Antibody substitutions against a Ruminococcus DUF4352 domain-containing protein

The surface covered by this antibody Fv centered on a short, arginine-bearing helix of a Ruminococcus DUF4352 domain-containing protein, flanked by hydrophobic strand residues and the C-terminal tail. All structures and binding effects here were computed, and none was measured.

Target: MKKTLGRMLSLLMGGVLLLTAAGCGKKEKGSVRDVNDGAAETTATTKEPRKVDVQTGEVGAEVSVQDVYVTVDKAYLPSYTFTDNDQDIGIIFFQITIRNESDRAISANMLSRSYAIETDGESYPGVTVRSSRFIYRQFGEGTEDFSDPIEIGETRQGYICLEVPADFQVATLMYFPGAGVLDWSEAYTFEFPRAEMEPAPDPVMPF

Starting Fv: VH: QVQLQQSGTELKKPGASVKISCKATGYTLTDNLAEWIKQRPGHGLEWIGEININTGQTNYNENFKGKATFTANTSSNTVYMQLSSLTSEDSAVYYCARFSFSDYEFYWGQGTLVTVSA VL: DIVMTQSQKFMSTSVGDRVSVTCKASQNISDDLAWYQEKPGQSPKTLIYSATLRRSGVPDRFTGSASGTDFTLTITNVQSEDLAEYFCQQPSKIRLTFGGGTKLEIK

A model of the two together, with the target as the first chain:
Amino acid sequence: MKKTLGRMLSLLMGGVLLLTAAGCGKKEKGSVRDVNDGAAETTATTKEPRKVDVQTGEVGAEVSVQDVYVTVDKAYLPSYTFTDNDQDIGIIFFQITIRNESDRAISANMLSRSYAIETDGESYPGVTVRSSRFIYRQFGEGTEDFSDPIEIGETRQGYICLEVPADFQVATLMYFPGAGVLDWSEAYTFEFPRAEMEPAPDPVMPF
Amino acid sequence: QVQLQQSGTELKKPGASVKISCKATGYTLTDNLAEWIKQRPGHGLEWIGEININTGQTNYNENFKGKATFTANTSSNTVYMQLSSLTSEDSAVYYCARFSFSDYEFYWGQGTLVTVSA
Amino acid sequence: DIVMTQSQKFMSTSVGDRVSVTCKASQNISDDLAWYQEKPGQSPKTLIYSATLRRSGVPDRFTGSASGTDFTLTITNVQSEDLAEYFCQQPSKIRLTFGGGTKLEIK
Repeated sequence: MKKTLGRMLSLLMGGVLLLTAAGCGKKEKGSVRDVNDGAAETTATTKEPRKVDVQTGEVGAEVSVQDVYVTVDKAYLPSYTFTDNDQDIGIIFFQITIRNESDRAISANMLSRSYAIETDGESYPGVTVRSSRFIYRQFGEGTEDFSDPIEIGETRQGYICLEVPADFQVATLMYFPGAGVLDWSEAYTFEFPRAEMEPAPDPVMPF
Repeated sequence: QVQLQQSGTELKKPGASVKISCKATGYTLTDNLAEWIKQRPGHGLEWIGEININTGQTNYNENFKGKATFTANTSSNTVYMQLSSLTSEDSAVYYCARFSFSDYEFYWGQGTLVTVSA
Repeated sequence: DIVMTQSQKFMSTSVGDRVSVTCKASQNISDDLAWYQEKPGQSPKTLIYSATLRRSGVPDRFTGSASGTDFTLTITNVQSEDLAEYFCQQPSKIRLTFGGGTKLEIK
């Protein structure tokens, strides 16, 4: 919606955000398969919206691409919301399990590019999916927020969080397995009707 | 956009106390936390702690426990910090700050200079 | 606590130059890092949030970058009004922590 437009535009215009985020990895240094060269979006100018090959994922089942295995385990819906410029804003916490059988560590930056959310047919790009400010206050200090790299052979379960309109009826988490190399042509969707979401526990430190 | 208005400059003697106010005005109060930060010349910025304006819950940096006490008046959207047993080490500019979800950043008050001298 | 270290306390440069202010976190904080500009007599002003995202109204000559726990604020085409102290901040952990600051002087 209007408040997320700047962040959606950053995701849709990917070059600005992704170019700056891709600065954390360069091909010439043997970094992950992240393409850090602006050329990944050599001309976003010709876009109608990219065609995304969307596949339905199953909550609790692994999705795998190039030996990275991602499970969306569940979603927690807090009872609280916030008011921002006369809009009510909510947060959803998603519990994610990542098993890294690839040949490289998975950085937090690659994870932050990989998730977006749609609600009720409208897209909201992910907003700081690993923000410890929200995760630690909700679940406690030291909760896994994917801020450390996931090493080769490691399996880790933790949380991401995404902003939603407070009155959403259906949230659809989108996982983009190619986002680490600036490829959003494929997505897996996980649907969470509001009525079926598990309530989040009370936050450890209300905010 | 939120604006934070702090109380004015304070001149104090050692051993006194001081109470600094921070009133939020304007449009957006995105979470209920107010942060307090100390800035001394040559010492950078130090987080003192935070208060939840609605619940009154506080979280203090260990280094400021016993020095700083936070209170809030929810109806006026105002938080307070009291500094007790003032010494020259307490001479600083003190800021309040609040996080904005829509801007994803902290907004800062204008600062309150506290000077402690004999 | 997460210690944020800015190893250069002072930097001197000339109008038109390029400078880089660095900040190192003592542990991984992902990209949850903000850069602030503090001009004499003014409160801190956000330049960069989430390590790389420029605040609305901040000139394009300010850019942020990150590599692991190393963060950089780069100012290209330095202008006389860039005379300020620059500091980093991690806002994501419960305890906020700040770099010690880097004072930029313009020759």

Numbering runs sequentially along each chain, without an antibody numbering scheme. Binder residues are labeled heavy-chain or light-chain.

At the start, heavy-chain Asp31 and Glu35 formed salt bridges with target Arg133, and heavy-chain Glu50 with target Arg137. Heavy-chain Phe101 rested on target Phe82, Ile91 and Phe134, while light-chain CDR3 ran alongside the helix. Each mutant was compared with the parent sequence, meaning the best design up to that point.

1. For the mutant with methionine in place of heavy-chain Asp31 and leucine in place of light-chain Asp31, predicted binding was far weaker than the parent's. The heavy-chain aspartate had paired with target Arg133 and touched Phe207, whereas the light-chain one only grazed target Asn109 and Arg130. No reliable complex emerged. Losing the salt bridge was a plausible cause, but the substitutions were not separated.

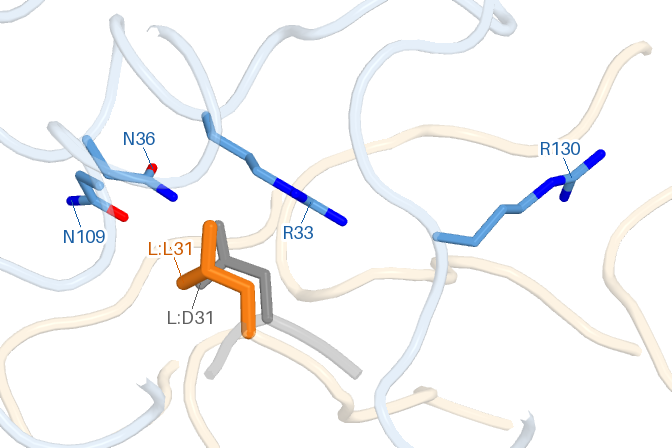
Leucine in place of light-chain Asp31, with the old side chain gray, the new one orange and target residues, including Asn109 and Arg130, blue. Each close-up shows one of several predicted models, with close polar atoms joined by dashes; a bond that most other predictions lack is treated as absent in the text.

2. With tyrosine in place of heavy-chain Leu33 and isoleucine in place of light-chain Thr52, the Fv was predicted to bind better than its parent. The tyrosine kept leucine's contact with target Arg137 and traded packing on Phe207 for a hydrogen bond to the Pro206 backbone. The isoleucine reached target Arg113, where threonine had no steady contact. The Fv shifted, moving heavy-chain Asp31 from target Arg133 to Arg137 and adding a salt bridge from heavy-chain Glu50 to target Arg133. Either substitution could have helped, and both were carried forward.

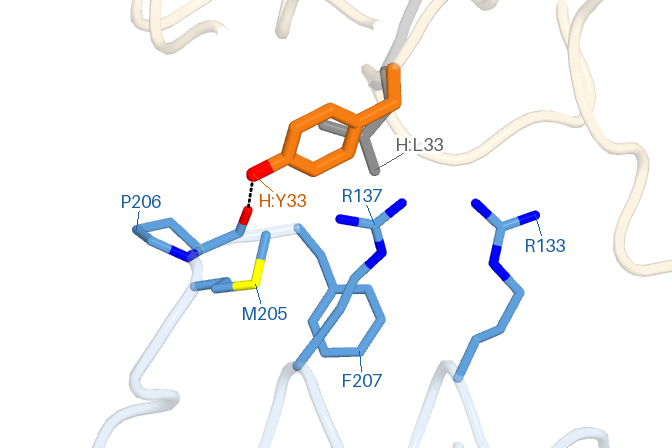
Tyrosine in place of heavy-chain Leu33, with target Arg137, Pro206 and Phe207.

3. With tyrosine in place of heavy-chain Phe101 and arginine in place of light-chain Ile94, modelled binding was sharply reduced. These positions had made nonpolar contacts, the phenylalanine with target Phe82, Ile91 and Phe134, and the isoleucine with target Met205. The mutant could not be placed with confidence. A hydroxyl in that greasy patch, or a positive charge near the target's arginines, may have been costly.

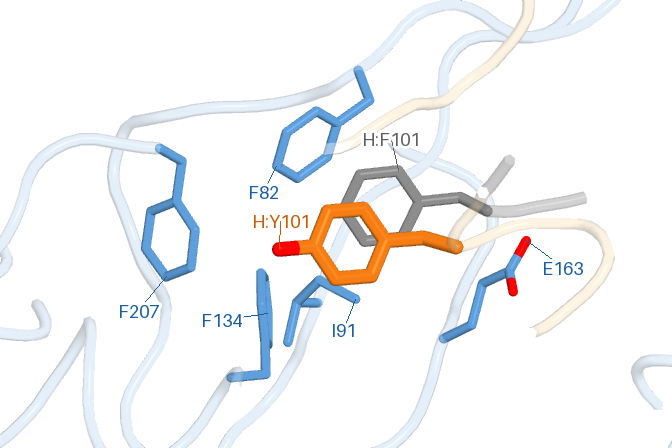
Tyrosine in place of heavy-chain Phe101, with target Phe82, Ile91 and Phe134.

4. I'd call tyrosine in place of heavy-chain Phe99, together with leucine in place of light-chain Pro91, a predicted winner. Both retained the old contacts: ring packing on target Phe134 and a backbone hydrogen bond to target Ser131, respectively. Nearby, light-chain Lys93 and Ile94 gained backbone hydrogen bonds to target Arg133, although heavy-chain Tyr104 and light-chain Asp32 lost theirs to target Ser131. Removing proline's constraint perhaps let the loop fit the helix better, but neither substitution was tested alone. Both were kept.

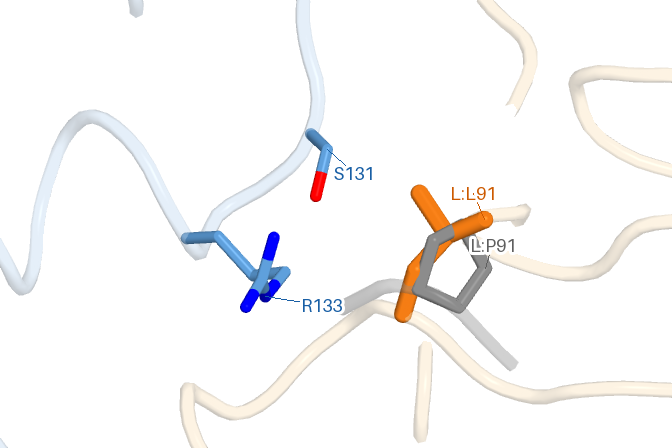
Leucine in place of light-chain Pro91, with target Ser131 and Arg133.

5. After lysine went in place of heavy-chain Gln57 and alanine in place of light-chain Leu96, predicted affinity fell steeply. The glutamine had only brushed target Met205 and Pro206, while the leucine had lain against target Arg133. No dependable pose remained. Alanine may have left that central arginine poorly supported, though the added lysine could also have been responsible.

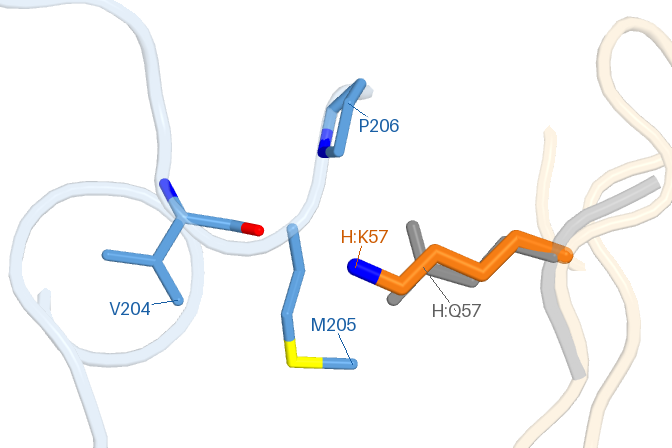
Lysine in place of heavy-chain Gln57, overlaid on the parent's pose, with target Val204, Met205 and Pro206.

6. The mutant with threonine in place of heavy-chain Tyr99 and tyrosine in place of light-chain Leu53 performed far worse than the parent in the model. Threonine lost the ring's contact with target Phe134, while the new tyrosine reached target Val127, which leucine had not. The Fv moved, breaking hydrogen bonds from heavy-chain Asn52 and Ser102 to target Pro206 and Asp84, respectively. New contacts along the tail apparently did not compensate.

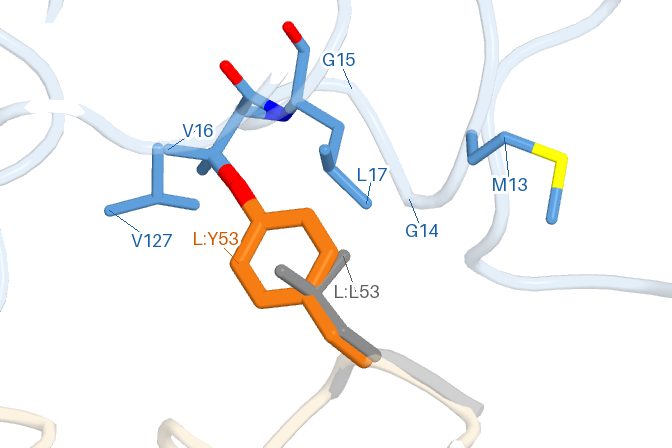
Tyrosine in place of light-chain Leu53, with the parent overlaid on the new pose and target residues including Val127.

7. For lysine in place of heavy-chain Tyr99 plus asparagine in place of light-chain Ile52, expected binding was much weaker. The old side chains had packed on target Phe134 and Arg113, respectively, and the mutant gave no trustworthy complex. Lysine removed a ring and put positive charge near several target arginines. Together with mutant 6, this suggested that heavy-chain position 99 preferred an aromatic, although both tests included another substitution.

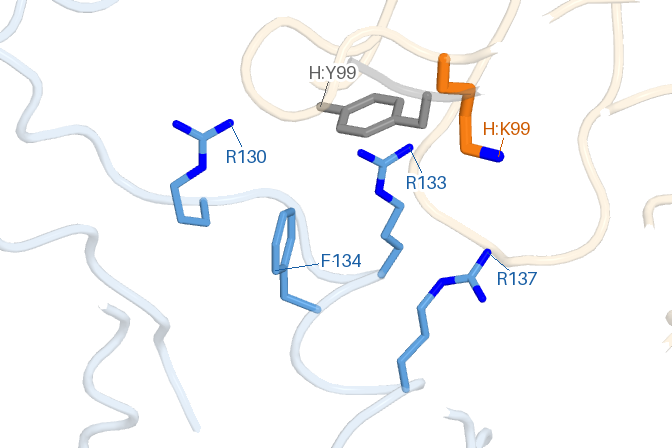
Lysine in place of heavy-chain Tyr99, with target Arg130, Arg133, Phe134 and Arg137.

8. Next to the parent, the mutant with lysine in place of heavy-chain Thr30 and histidine in place of light-chain Asn28 was predicted to bind better. Threonine had made no steady contact, but the longer lysine reached target Phe82 and Thr83. Histidine gave up asparagine's hydrogen bond to target Asp148 and packed on Asp148 and Pro149. Broader contact at the edges may have outweighed the loss of heavy-chain Asp31's salt bridge to target Arg137. The pair was carried forward.

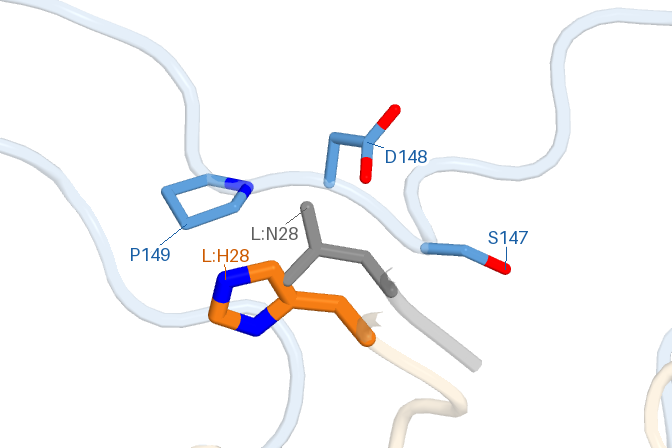
Histidine in place of light-chain Asn28, with target Ser147, Asp148 and Pro149.

9. With leucine in place of light-chain Asp31, this time alone, predicted binding was enhanced. The aspartate had by now acquired hydrogen bonds to target Asn109 and Ser112 and a salt bridge to Arg113, yet leucine made no steady contact. Local contacts therefore did not explain the gain. The Fv repositioned, letting the backbone of heavy-chain Lys30 bond to target Asp84 and heavy-chain Asp31 pack on target Phe207. This became the parent sequence, even though the same leucine had been part of mutant 1.

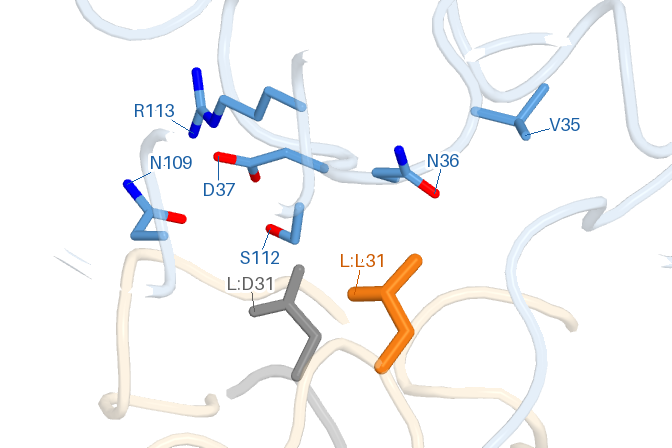
Leucine in place of light-chain Asp31, with target Asn109, Ser112 and Arg113.

10. I'd call glycine in place of heavy-chain Asp31, combined with aspartate in place of light-chain Ser92, a heavy predicted loser. Glycine only skimmed target Phe207, where the old side chain had packed. In the shifted pose, the new aspartate hydrogen-bonded to target Ser132 and Ser147, but lost serine's backbone bond to target Arg133 and sat near target Asp145. Charge repulsion and lost packing were both candidate causes.

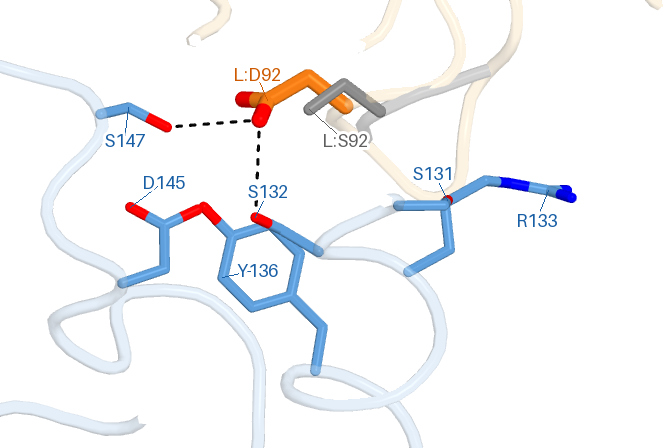
Aspartate in place of light-chain Ser92, with target Ser132, Arg133, Asp145 and Ser147.

11. With phenylalanine in place of heavy-chain Leu29, computed affinity dropped sharply. Leucine had made only glancing contact with target Asp84, and phenylalanine made no steady contact. The pose changed and heavy-chain Asp31 came off target Phe207. This position typically points into the antibody and supports CDR1, so the larger ring may have distorted the loop.

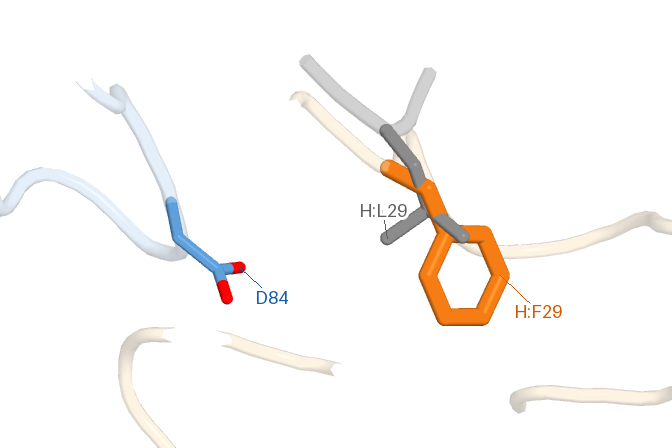
Phenylalanine in place of heavy-chain Leu29, with target Asp84.

12. The mutant with aspartate in place of light-chain Leu31 and threonine in place of light-chain Ile52, both reversions, performed on par with the parent in the model. Aspartate regained the salt bridge to target Arg113 that leucine lacked, and neither isoleucine nor threonine held a contact. That salt bridge brought no evident net benefit, and the tie cautioned against treating the leucine as essential. The parent was retained.

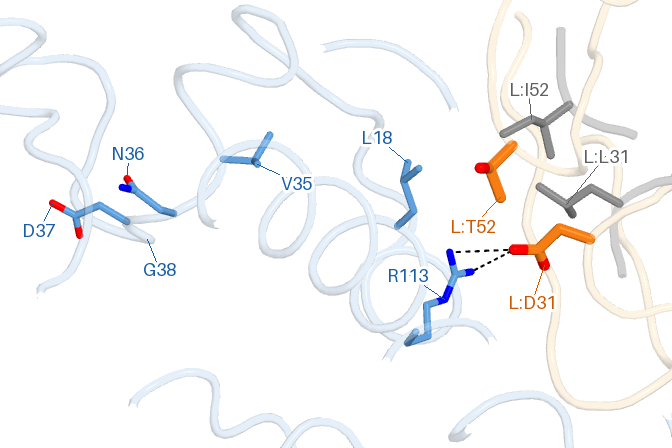
Aspartate in place of light-chain Leu31 and threonine in place of light-chain Ile52, with target residues including Asp37 and Arg113.

13. For phenylalanine in place of heavy-chain Leu29 with aspartate in place of light-chain Ser92, predicted binding was far weaker. Phenylalanine, like leucine, just brushed target Asp84. The aspartate again exchanged the backbone bond to target Arg133 for bonds to Ser132 and Ser147, close to the like-charged Asp145. Heavy-chain contacts with target Met205 and Phe207 were lost as the pose moved. Since the phenylalanine had caused a large loss alone, the aspartate's share was uncertain.

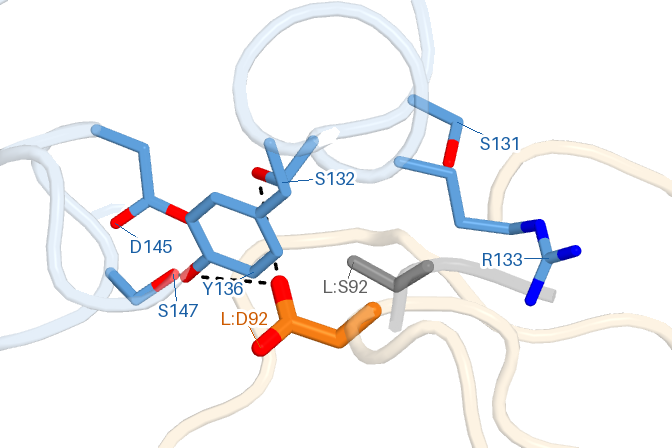
Aspartate in place of light-chain Ser92, with target Ser132, Arg133, Asp145 and Ser147.

14. With glycine in place of light-chain Ser30, the Fv was predicted to bind about as well as its parent. Serine had grazed target Ser112, and glycine grazed target Asn109. The pose shifted and heavy-chain Asn32 gained a hydrogen bond to the backbone of target Phe207. The serine side chain seemed dispensable, but the substitution was not kept.

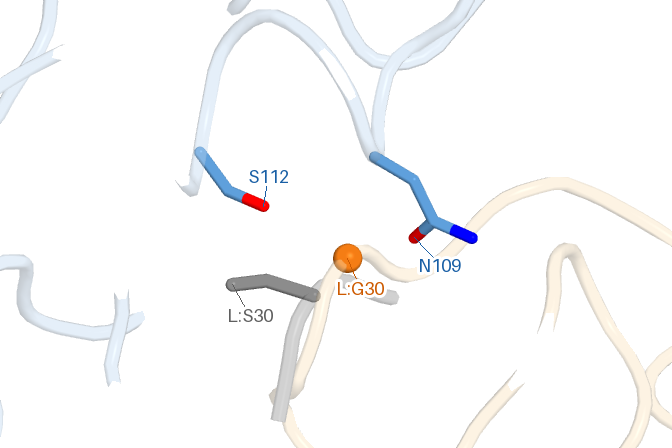
Glycine in place of light-chain Ser30, with target Asn109 and Ser112.

15. With valine in place of heavy-chain Asn52 and lysine in place of light-chain Ser92, modelled binding was greatly reduced. Valine touched target Pro206 but could not reproduce asparagine's hydrogen bond to its backbone. Lysine looked favorable locally, keeping the backbone bond to target Arg133 while engaging Tyr136 and forming a salt bridge with Asp145. However, the Fv shifted, pulling heavy-chain Tyr27 and Lys30 away from target Asn85, Phe82 and Asp84. Those losses may have outweighed the new charge pair.

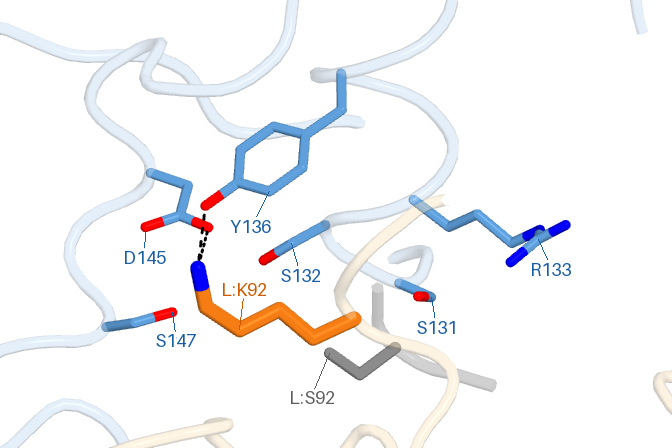
Lysine in place of light-chain Ser92, with target Arg133, Tyr136 and Asp145.

16. I'd call tyrosine in place of heavy-chain Glu50 a major predicted loser. The glutamate had formed salt bridges with target Arg133 and Arg137, and without it no convincing complex formed. As a lone substitution, this was good evidence for the position's importance. A bulky neutral ring presumably could not balance those charges and may have crowded them.

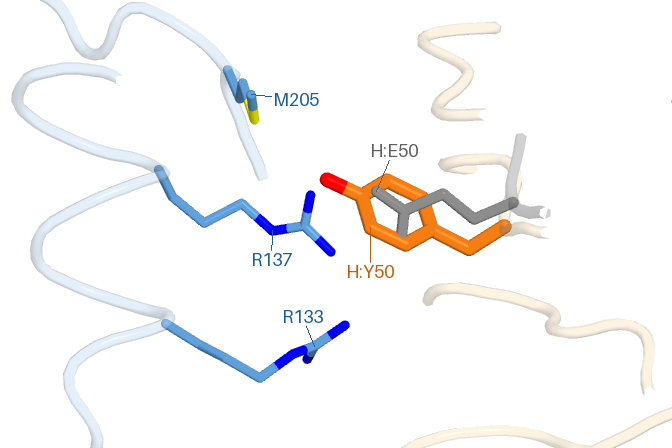
Tyrosine in place of heavy-chain Glu50, overlaid on the parent's pose, with target Arg133, Arg137 and Met205.

17. Following methionine in place of heavy-chain Asp31 and isoleucine in place of heavy-chain Gln57, predicted affinity decreased greatly. Methionine lost aspartate's contact with target Phe207, and isoleucine packed on target Pro206 where glutamine had met Met205. Heavy-chain Tyr99 also left target Phe134 as the pose changed. Every mutant replacing heavy-chain Asp31 fared badly, though always with a second substitution.

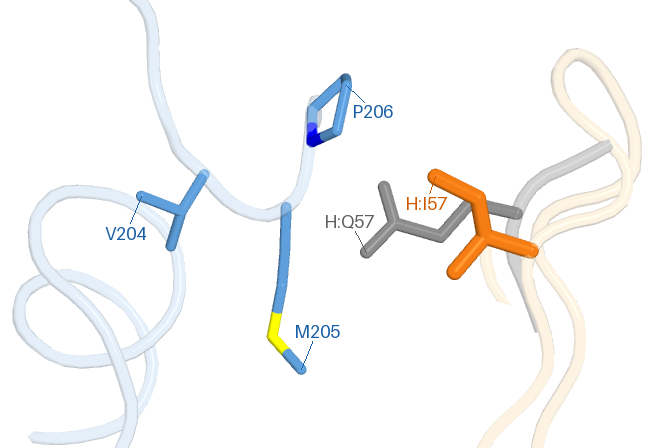
Isoleucine in place of heavy-chain Gln57, with target Val204, Met205 and Pro206.

The best design overall was mutant 9, with a confidently modelled interface and far better predicted binding than the start. It had gained heavy-chain Lys30, Tyr33 and Tyr99, and light-chain His28, Leu31, Ile52 and Leu91.

Final Fv: VH: QVQLQQSGTELKKPGASVKISCKATGYTLKDNYAEWIKQRPGHGLEWIGEININTGQTNYNENFKGKATFTANTSSNTVYMQLSSLTSEDSAVYYCARYSFSDYEFYWGQGTLVTVSA VL: DIVMTQSQKFMSTSVGDRVSVTCKASQHISLDLAWYQEKPGQSPKTLIYSAILRRSGVPDRFTGSASGTDFTLTITNVQSEDLAEYFCQQLSKIRLTFGGGTKLEIK

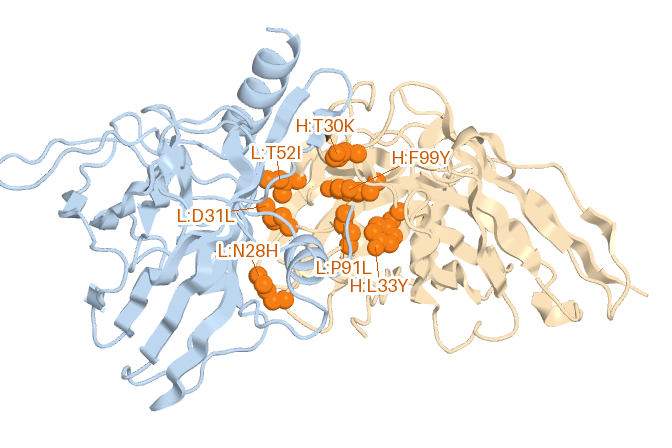
The final complex, with the target pale blue, the binder pale orange and side chains that differ from the start as orange spheres.

At the center of the site, the predictions favored acidic partners for target Arg133 and Arg137: heavy-chain Glu50 above all, with heavy-chain Glu35 beside it. Light-chain positions 91 to 94 contributed backbone hydrogen bonds to target Ser131 and Arg133, supported by nonpolar packing from light-chain Ile94 and Leu96.

They also favored aromatics at heavy-chain 99 and 101 against target Phe134, with the latter reaching target Phe82, Ile89 and Ile91. At the edges, the preferred design had heavy-chain Tyr33 on target Arg137, heavy-chain Lys30 on target Phe82, and heavy-chain Asp31 and Asn52 holding the target's tail. Light-chain 30, 31 and 52 appeared more forgiving.

The clearest things to avoid were tyrosine at heavy-chain 50 and phenylalanine at heavy-chain 29. On the weaker evidence of paired substitutions, the predictions also disfavored removing the ring at heavy-chain 99, replacing heavy-chain Asp31 or Asn52, adding polarity at heavy-chain 101, shrinking light-chain Leu96, and placing a charge at light-chain 92 or 94.